# Reading a Binding Site, Mutation by Mutation

Our target was a dinitrogenase iron-molybdenum cofactor biosynthesis domain-containing protein from Bacteria.

Target sequence: MKLCIPTTSDEGLAAPVSGHFGRAPFYSFVDTESGAVDAVPNPGHEAVHPPDLVLGHTPGAVAVRGMGRGAYRRLSERGVRVLATGERDVESTLRAYRAGELKELDESELHAGGHH

Starting binder, an antibody Fv with a heavy chain (HC) and a light chain (LC), each numbered sequentially: VH: EVKLHQSGAELVNPGASVKISCKAPGYTSTNFLIEWVKQRPGHGLEWIGEIYQALGLINYNEKFKDKATFTADTSSNTAYMQLSSLTSDDSAVYYCAKITRNYWGQGTTVTVSS VL: DIELTQSPSSMYASLGERVTITCKASQDIREFLNWFQQKPGKSPKTLIYHTEYKADGVPSRFSGSGSGQDYSLIISSLEFEDMGIYYCLQKASKEKTFGGGTKLELK

Computed backbone of the complex, before any changes:
């Protein structure tokens, strides 16, 4: 299965998790069986909306520190699982995923915007 | 580092077309974002546009939308830019790049004769 | 279109000096800003992507910062090889734009 993680670099397993989904410099796609990583750059927000960029790479799940409600809905409608990661990098996120330790987010846990 | 390799210099007549190639030796992936950049002698850089083959994404700078056409050949990992209806204002060095990865082509000089 | 104004347009600096080059956008570009270096007769080279992240192989003396409309490239200690022209590029819109460039010359 392909797991998408927003990252601040294209360094593979060592790439740090980005605190932002939509403004992440890269999206790292990890094969959860082999551990192989393919990172793609964010071409810019208006060039393609981030959830549509991610969907174009056909992940089964995304692991994020946070996400907007619009992006969540767009991914969920296409059958992509949305998971929370508190991990530092791709490797530790993958390890937590394999251990079943990543919590699924639901819409009630996401930012509505406008408050902080 | 893997470099982008561009086709050679072109000397052409006004009104002609040219097609510049941009190949990534050692890469066979179609997931690369390729951007095209123009630089006239003594001038700065101008962004022409981009192609991201895996997403079917092509964006042009409005100034170049009737001048440049992007294509790609996935079997050879080669991107192309065709410039049409050439005038003296099109005389420049043209670069292809994977800007975020610091992969830039060596540049292709196009000279439009008088 | 989003316009980028680079300052200064040119400057002289001494070896070892801290150099700051700025790029001001006509609107908020949400940190979608890259920095490039072009040495005479060479292709451009990416230095910084997404405001603060160094591209592969870029020396530690280069750094970037900024938010909103205001962005900076910093060279902490100028070296002889840093001579050239520096450009910013915004990637916040579909139509990306370069700044006008900053020529950096050694004194």
């Amino acid at each position: 299965m392909k797991l998408c993680i927003p990252t601040t670099s294209d360094e593979g397993l060592a790439a740090p998790v980005s605190g932002h989904f939509g403004r992440a410099p890269f999206y790292s796609f990890v094969d959860t069986e082999s551990g192989a990583v393919d990172a793609v750059p964010n071409p810019g927000h208006e060039a393609v909306h981030p959830p549509d960029l991610v969907l174009g790479h056909t992940p089964g799940a995304v692991a994020v520190r946070g996400m907007g409600r619009g992006a969540y809905r767009r991914l969920s409608e296409r059958g992509v699982r949305v998971l929370a990661t508190g991990e530092r990098d791709v490797e530790s996120t993958l390890r937590a995923y394999r251990a079943g330790e990543l919590k699924e987010l639901d819409e009630s846990e996401l930012h509505a915007g406008g408050h902080h | 580092e893997v470099k982008l390799h561009q086709s050679g210099a072109e000397l052409v007549n006004p009104g002609a077309s040219v097609k510049i190639s941009c190949k990534a030796p050692g890469y066979t992936s179609t997931n690369f974002l390729i951007e095209w950049v123009k630089q006239r002698p003594g001038h700065g850089l101008e962004w022409i546009g981009e192609i991201y083959q895996a997403l079917g994404l092509i964006n042009y700078n409005e100034k170049f939308k009737d001048k440049a056409t992007f294509t790609a050949d996935t079997s050879s990992n080669t991107a192309y830019m065709q410039l049409s209806s050439l005038t003296s204002d099109d005389s420049a060095v043209y670069y292809c790049a994977k800007i975020t990865r610091n992969y830039w082509g060596q540049g292709t000089t196009v000279t439009v004769s008088s | 279109d989003i316009e980028l104004t680079q300052s200064p347009s040119s400057m002289y600096a001494s070896l070892g000096e801290r150099v700051t080059i700025t790029c001001k956008a006509s609107q908020d570009i949400r940190e979608f800003l890259n920095w490039f270096q072009q040495k005479p007769g060479k292709s451009p080279k990416t230095l910084i992507y997404h405001t603060e992240y160094k591209a592969d192989g870029v020396p530690s003396r280069f750094s970037g910062s900024g938010s909103g409309q205001d962005y900076s490239l910093i060279i902490s200690s100028l070296e002889f090889e840093d001579m050239g022209i520096y450009y910013c590029l915004q990637k916040a819109s579909k139509e990306k734009t370069f700044g006008g460039g900053t020529k950096l010359e050694l004194k």

Nobody measured binding here; every structure and every outcome you'll hear about was computed by a structure prediction model.

## Trial 1: HC L57I and HC N59Y

Both mutations sat in CDR-H2. L57 packed against the target's A47, and N59 only grazed that same alanine. With L57I and N59Y, the predicted affinity of the binder for the target fell sharply, so the starting design stayed the best. The model could no longer place the binder with confidence, leaving no new contacts to read. Tyrosine is much bulkier than asparagine and may have crowded the site, but the pair was never separated.

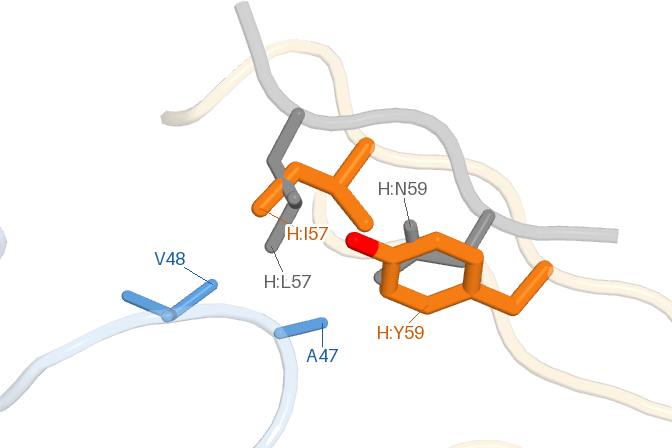
HC L57I and N59Y near target residues A47 and V48, with the old side chains in gray, the new ones in orange and the target in blue. Here and below, any dashes link polar atoms that lie close in one sampled model; the discussion ignores those that don't recur across predictions.

## Trial 2: LC H50E, LC S93N and LC K94M

Now the light chain. H50, in CDR-L2, hydrogen-bonded to the backbone of the target's R23 and packed on R23 and P25. In CDR-L3, S93 sat at the edge of E46, and K94 packed on E46. Provided all three mutations were present, the binder's hold on the target was predicted to loosen greatly. The best design so far was unchanged. No reliable placement came back, and the old contacts don't tell us which mutation did the damage.

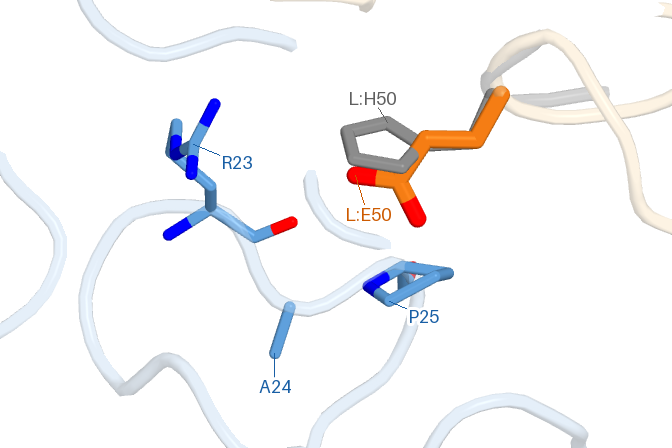
LC H50E laid onto the earlier design's pose, near target residues R23, A24 and P25.

## Trial 3: LC Y53D

This was a single mutation in CDR-L2, where Y53 packed on the target's T8 and P25. In terms of binding the target, Y53D presumably made the binder far inferior to the best design so far, which we kept. The predicted placement fell apart. Aspartate is small and charged, so it probably could not replace the broad aromatic surface that tyrosine offered to proline.

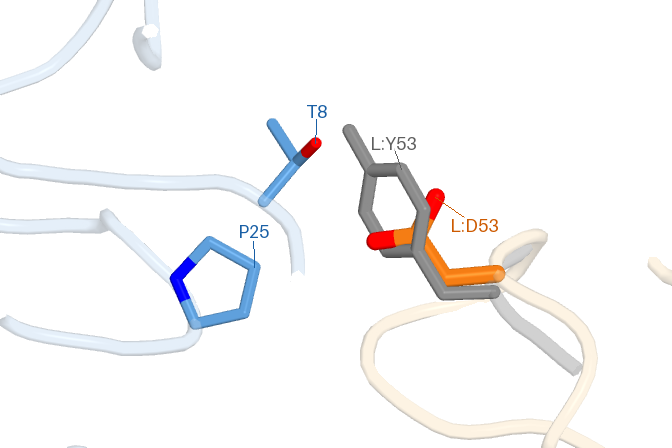
LC Y53D laid onto the earlier design's pose, near target residues T8 and P25.

## Trial 4: HC N31H and LC R30N

N31, in CDR-H1, hydrogen-bonded to the target's D38. R30, in CDR-L1, hydrogen-bonded to and packed on H45, and formed a salt bridge with E46. With N31H and R30N, the predicted affinity of the binder for the target stayed about where it was, and the mutations were not carried forward. H31 kept the bond to D38, added one to the backbone of A39, and packed on V40. N30, however, merely brushed R23, and LC K94 lost its packing on E46. Gains on one chain may have offset losses on the other.

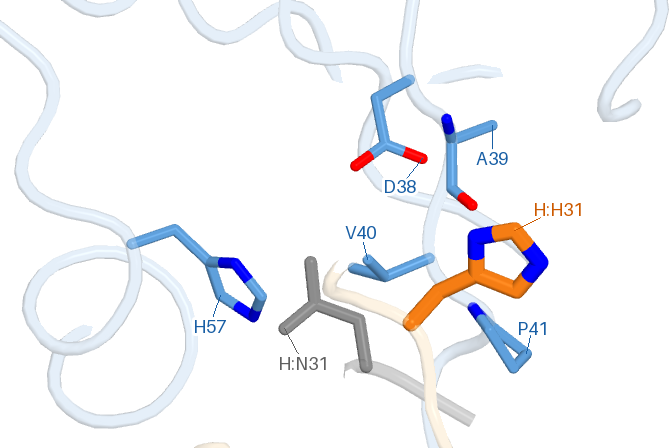
HC N31H near target residues D38, A39, V40, P41 and H57.

## Trial 5: HC L57R and LC S93A

Back to L57, still packed on the target's A47, this time alongside S93, still at the edge of E46. Provided L57R and S93A were present, the binder's hold on the target was predicted to loosen greatly. The best design so far stood. Again the model found no dependable placement. A charged arginine is a poor match for a small, nonpolar alanine, which may be the reason, though S93A came along with it.

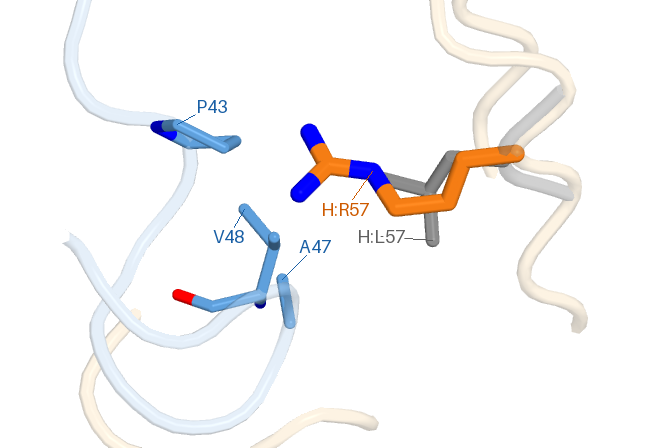
HC L57R laid onto the earlier design's pose, near target residues P43, A47 and V48.

## Trial 6: LC E31L

E31, in CDR-L1, formed a salt bridge with the target's R23. In terms of binding the target, E31L presumably made the binder inferior to the best design so far, which we retained. L31 found no lasting partner on the target. Nearby packing went too: HC L33 on P43, LC R30 on H45, and LC F32 on R23. Leucine carries no charge to pair with R23, and that is the likely root of the loss.

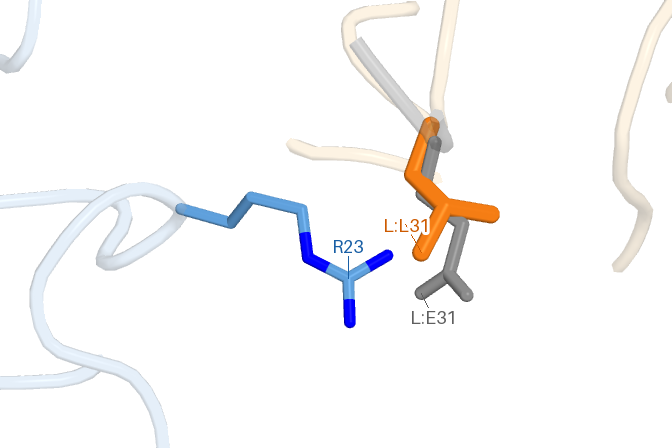
LC E31L near target residue R23.

## Trial 7: HC E50R

E50, in CDR-H2, made only slight contact with the target's P43 and A47. With E50R, the predicted affinity of the binder for the target fell steeply, and the best design so far did not change. The confident placement was gone. Few contacts were at stake, so the longer arginine may simply have lacked room.

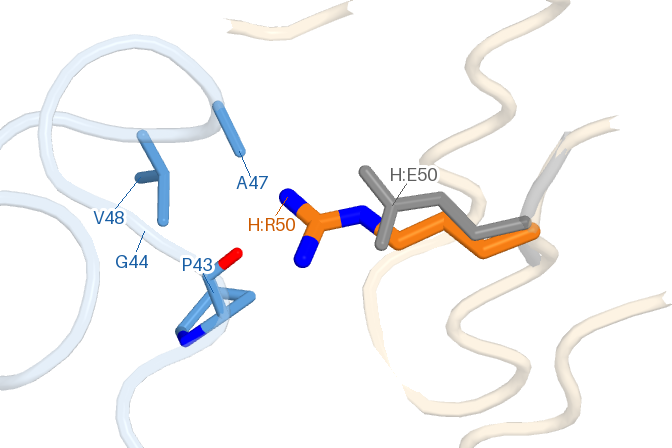
HC E50R laid onto the earlier design's pose, near target residues P43, G44, A47 and V48.

## Trial 8: HC L55F

L55, also in CDR-H2, packed on the target's L53 and G56. Provided L55F was present, the binder's hold on the target was predicted to loosen, so leucine stayed. No trustworthy contacts emerged for F55. Phenylalanine is nonpolar as well, so size, rather than polarity, is the likelier problem.

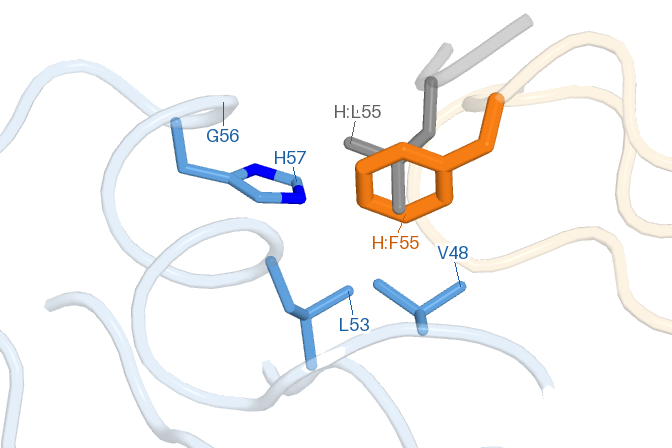
HC L55F near target residues V48, L53, G56 and H57.

## Trial 9: HC L33F, HC E50Y and HC L57D

L33, in CDR-H1, packed on the target's P43; E50 lightly touched P43 and A47; L57 packed on A47. In terms of binding the target, the three mutations together presumably made the binder far inferior to the best design so far, which we kept. The placement was lost once more. With three changes at once, the blame can't be assigned.

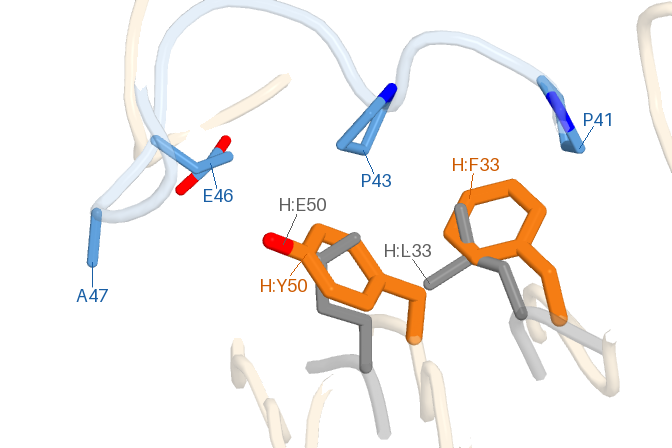
HC L33F and E50Y near target residues P41, P43, E46 and A47.

## Trial 10: HC T100H and LC K91R

T100, in CDR-H3, packed on the target's F26. K91, in CDR-L3, lightly touched the stretch from N42 to H45. With T100H and K91R, the predicted affinity of the binder for the target rose, and this became the best design so far. H100 packed on both F26 and P41. R91 hydrogen-bonded to the backbone of N42 and packed on P43. Elsewhere, HC Y52 gained packing on P43, and LC R30 on R23. Histidine's larger aromatic ring probably helped cover F26 and P41, but neither mutation was tested alone.

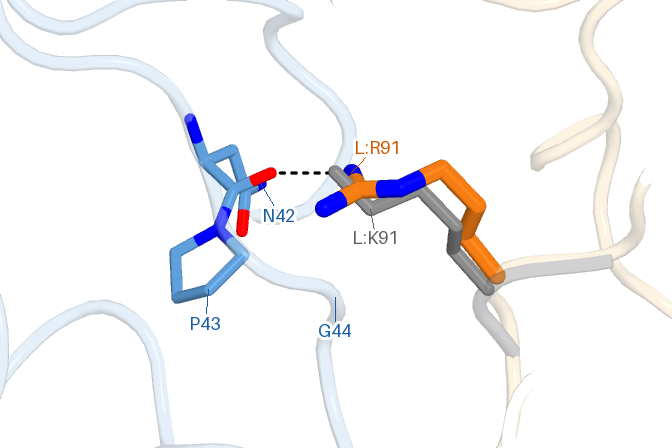
LC K91R near target residues N42, P43 and G44.

## Trial 11: HC L55Y, HC N59Y and LC Y53R

In the new best design, L55 packed on the target's V48, L53 and G56, N59 grazed A47, and LC Y53 packed on T8 and P25. Provided these three mutations were present, the binder's hold on the target was predicted to loosen greatly. The best design so far remained that of trial 10. No firm placement survived. Arginine lacks tyrosine's aromatic ring, which may have cost the contact with P25, but the three changes can't be untangled.

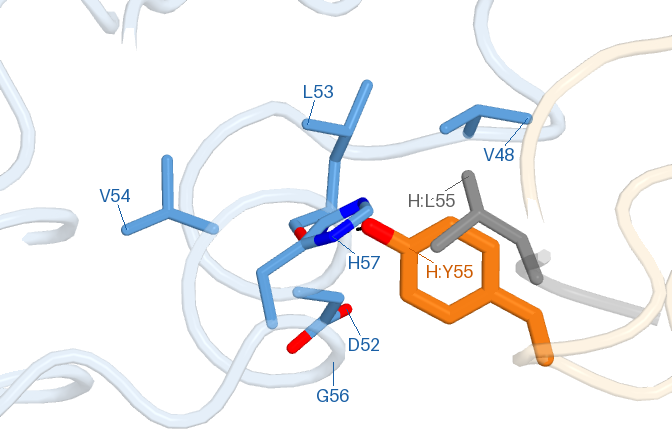
HC L55Y near target residues V48, D52, L53, V54, G56 and H57.

## Trial 12: LC R30V

R30 now packed on the target's R23. In terms of binding the target, R30V presumably made the binder superior to the best design so far, and it was carried forward. V30 packed on the same arginine. Valine probably helped by keeping that packing without setting one positive charge beside another.

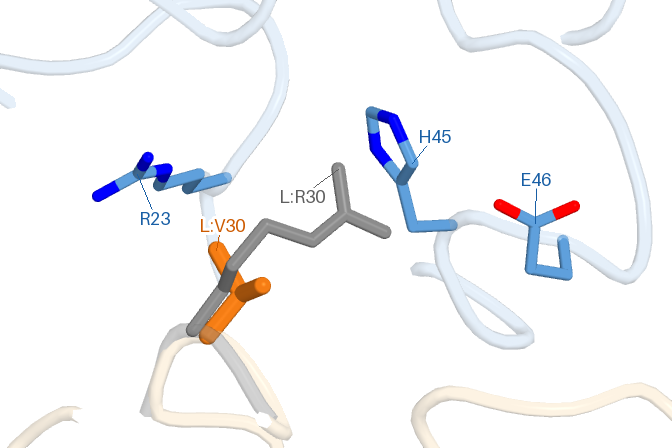
LC R30V near target residues R23, H45 and E46.

## Trial 13: HC Y52E

Y52, in CDR-H2, packed on the target's P43 and hydrogen-bonded to H57. With Y52E, the predicted affinity of the binder for the target fell, so tyrosine stayed. E52 held no steady contact, and L55 lost its packing on G56. There were gains: HC N31 packed on P41, while LC R91 hydrogen-bonded to the backbone of P43 and, through its own backbone, to that of H45. They evidently didn't compensate, perhaps because glutamate has no aromatic ring to lay against proline.

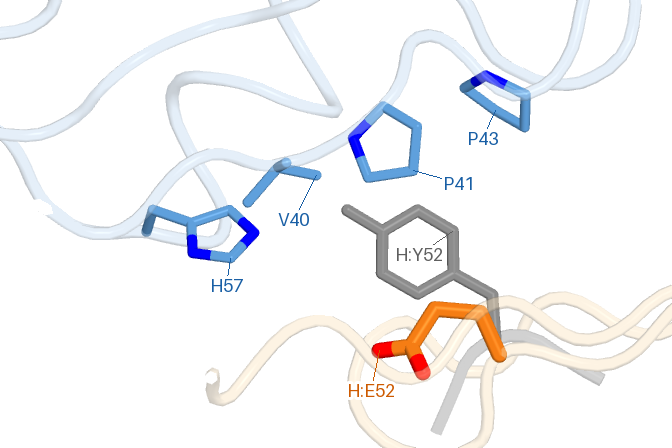
HC Y52E near target residues V40, P41, P43 and H57.

## Trial 14: HC L55G, HC L57M and LC S93R

L55 packed on the target's L53 and G56, L57 grazed A47, and S93 grazed E46. Provided all three mutations were present, the binder's hold on the target was predicted to loosen, and the best design so far was kept. Yet M57 packed on P43 and A47, and R93 packed on E46 and formed a salt bridge with it. Y52 also gained packing on L53, and LC R91 a hydrogen bond to the backbone of P43. G55 touched nothing steadily; having no side chain to pack, it may have cost more than the others gained.

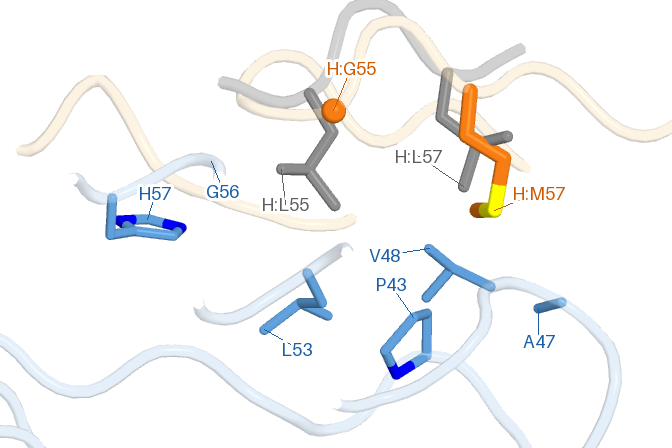
HC L57M and L55G near target residues P43, A47, V48, L53, G56 and H57.

## Trial 15: LC V30L, LC R91N and LC S93G

V30 packed on the target's R23, R91 hydrogen-bonded to the backbone of N42 and packed on P43, and S93 still grazed E46. In terms of binding the target, the three mutations together presumably made the binder superior to the best design so far, and replaced it. L30 packed on H45. N91 hydrogen-bonded to the backbone of P43, packed on G44, and paired backbone to backbone with H45. G93 still only grazed E46. The compact, polar asparagine may suit this backbone-rich stretch, though its share of the gain is unknown.

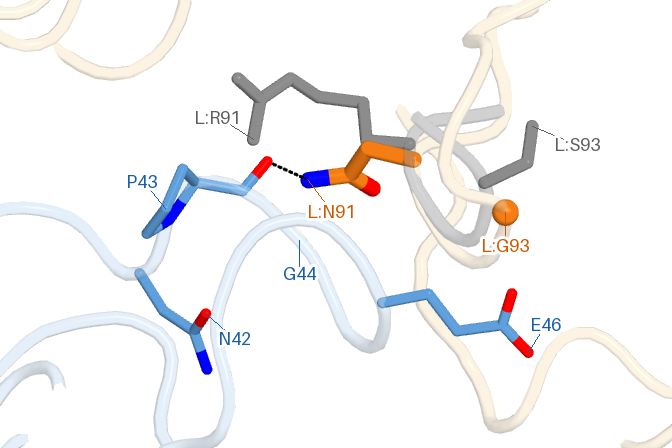
LC R91N and S93G near target residues N42, P43, G44 and E46.

## What this target wants from a binder

The design from trial 15 was the overall best, and was predicted to bind far better than the start. It carried HC T100H and LC R30L, K91N and S93G.

Final binder: VH: EVKLHQSGAELVNPGASVKISCKAPGYTSTNFLIEWVKQRPGHGLEWIGEIYQALGLINYNEKFKDKATFTADTSSNTAYMQLSSLTSDDSAVYYCAKIHRNYWGQGTTVTVSS VL: DIELTQSPSSMYASLGERVTITCKASQDILEFLNWFQQKPGKSPKTLIYHTEYKADGVPSRFSGSGSGQDYSLIISSLEFEDMGIYYCLQNAGKEKTFGGGTKLELK

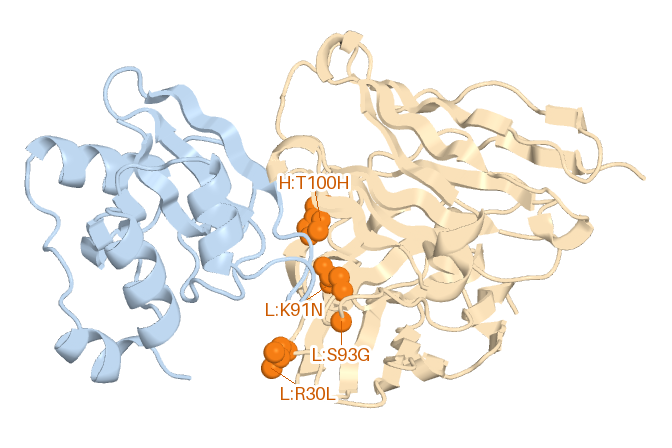
The whole final complex, with the target in pale blue, the binder in pale orange, and the side chains that differ from the start as orange spheres.

On the heavy chain, the predictions favored leucine at 55, against L53 and G56: phenylalanine alone did worse, and tyrosine and glycine failed in company. They favored tyrosine at 52, for P43 and H57, and leaving E50 alone. Leucine at 57 looked safest, though every change there came with others. Histidine at 100 is promising beside F26 and P41, but was never isolated.

On the light chain, the predictions favored an aromatic residue at 53, over T8 and P25, and an acid at 31, facing R23. At 30, a nonpolar side chain did better than arginine. At 91, asparagine appeared in the best design, reaching the backbone around P43, but its own effect is unproven.

HC R101, in a salt bridge with D10, and LC Y49, packed on P25 and F26, were never varied, so keeping them is the cautious choice. What the predictions warned against was extra bulk at HC 50 and 55, and the loss of the ring at HC 52 or LC 53. New contacts alone were no guarantee: trial 14 gained a salt bridge and was still predicted to bind worse.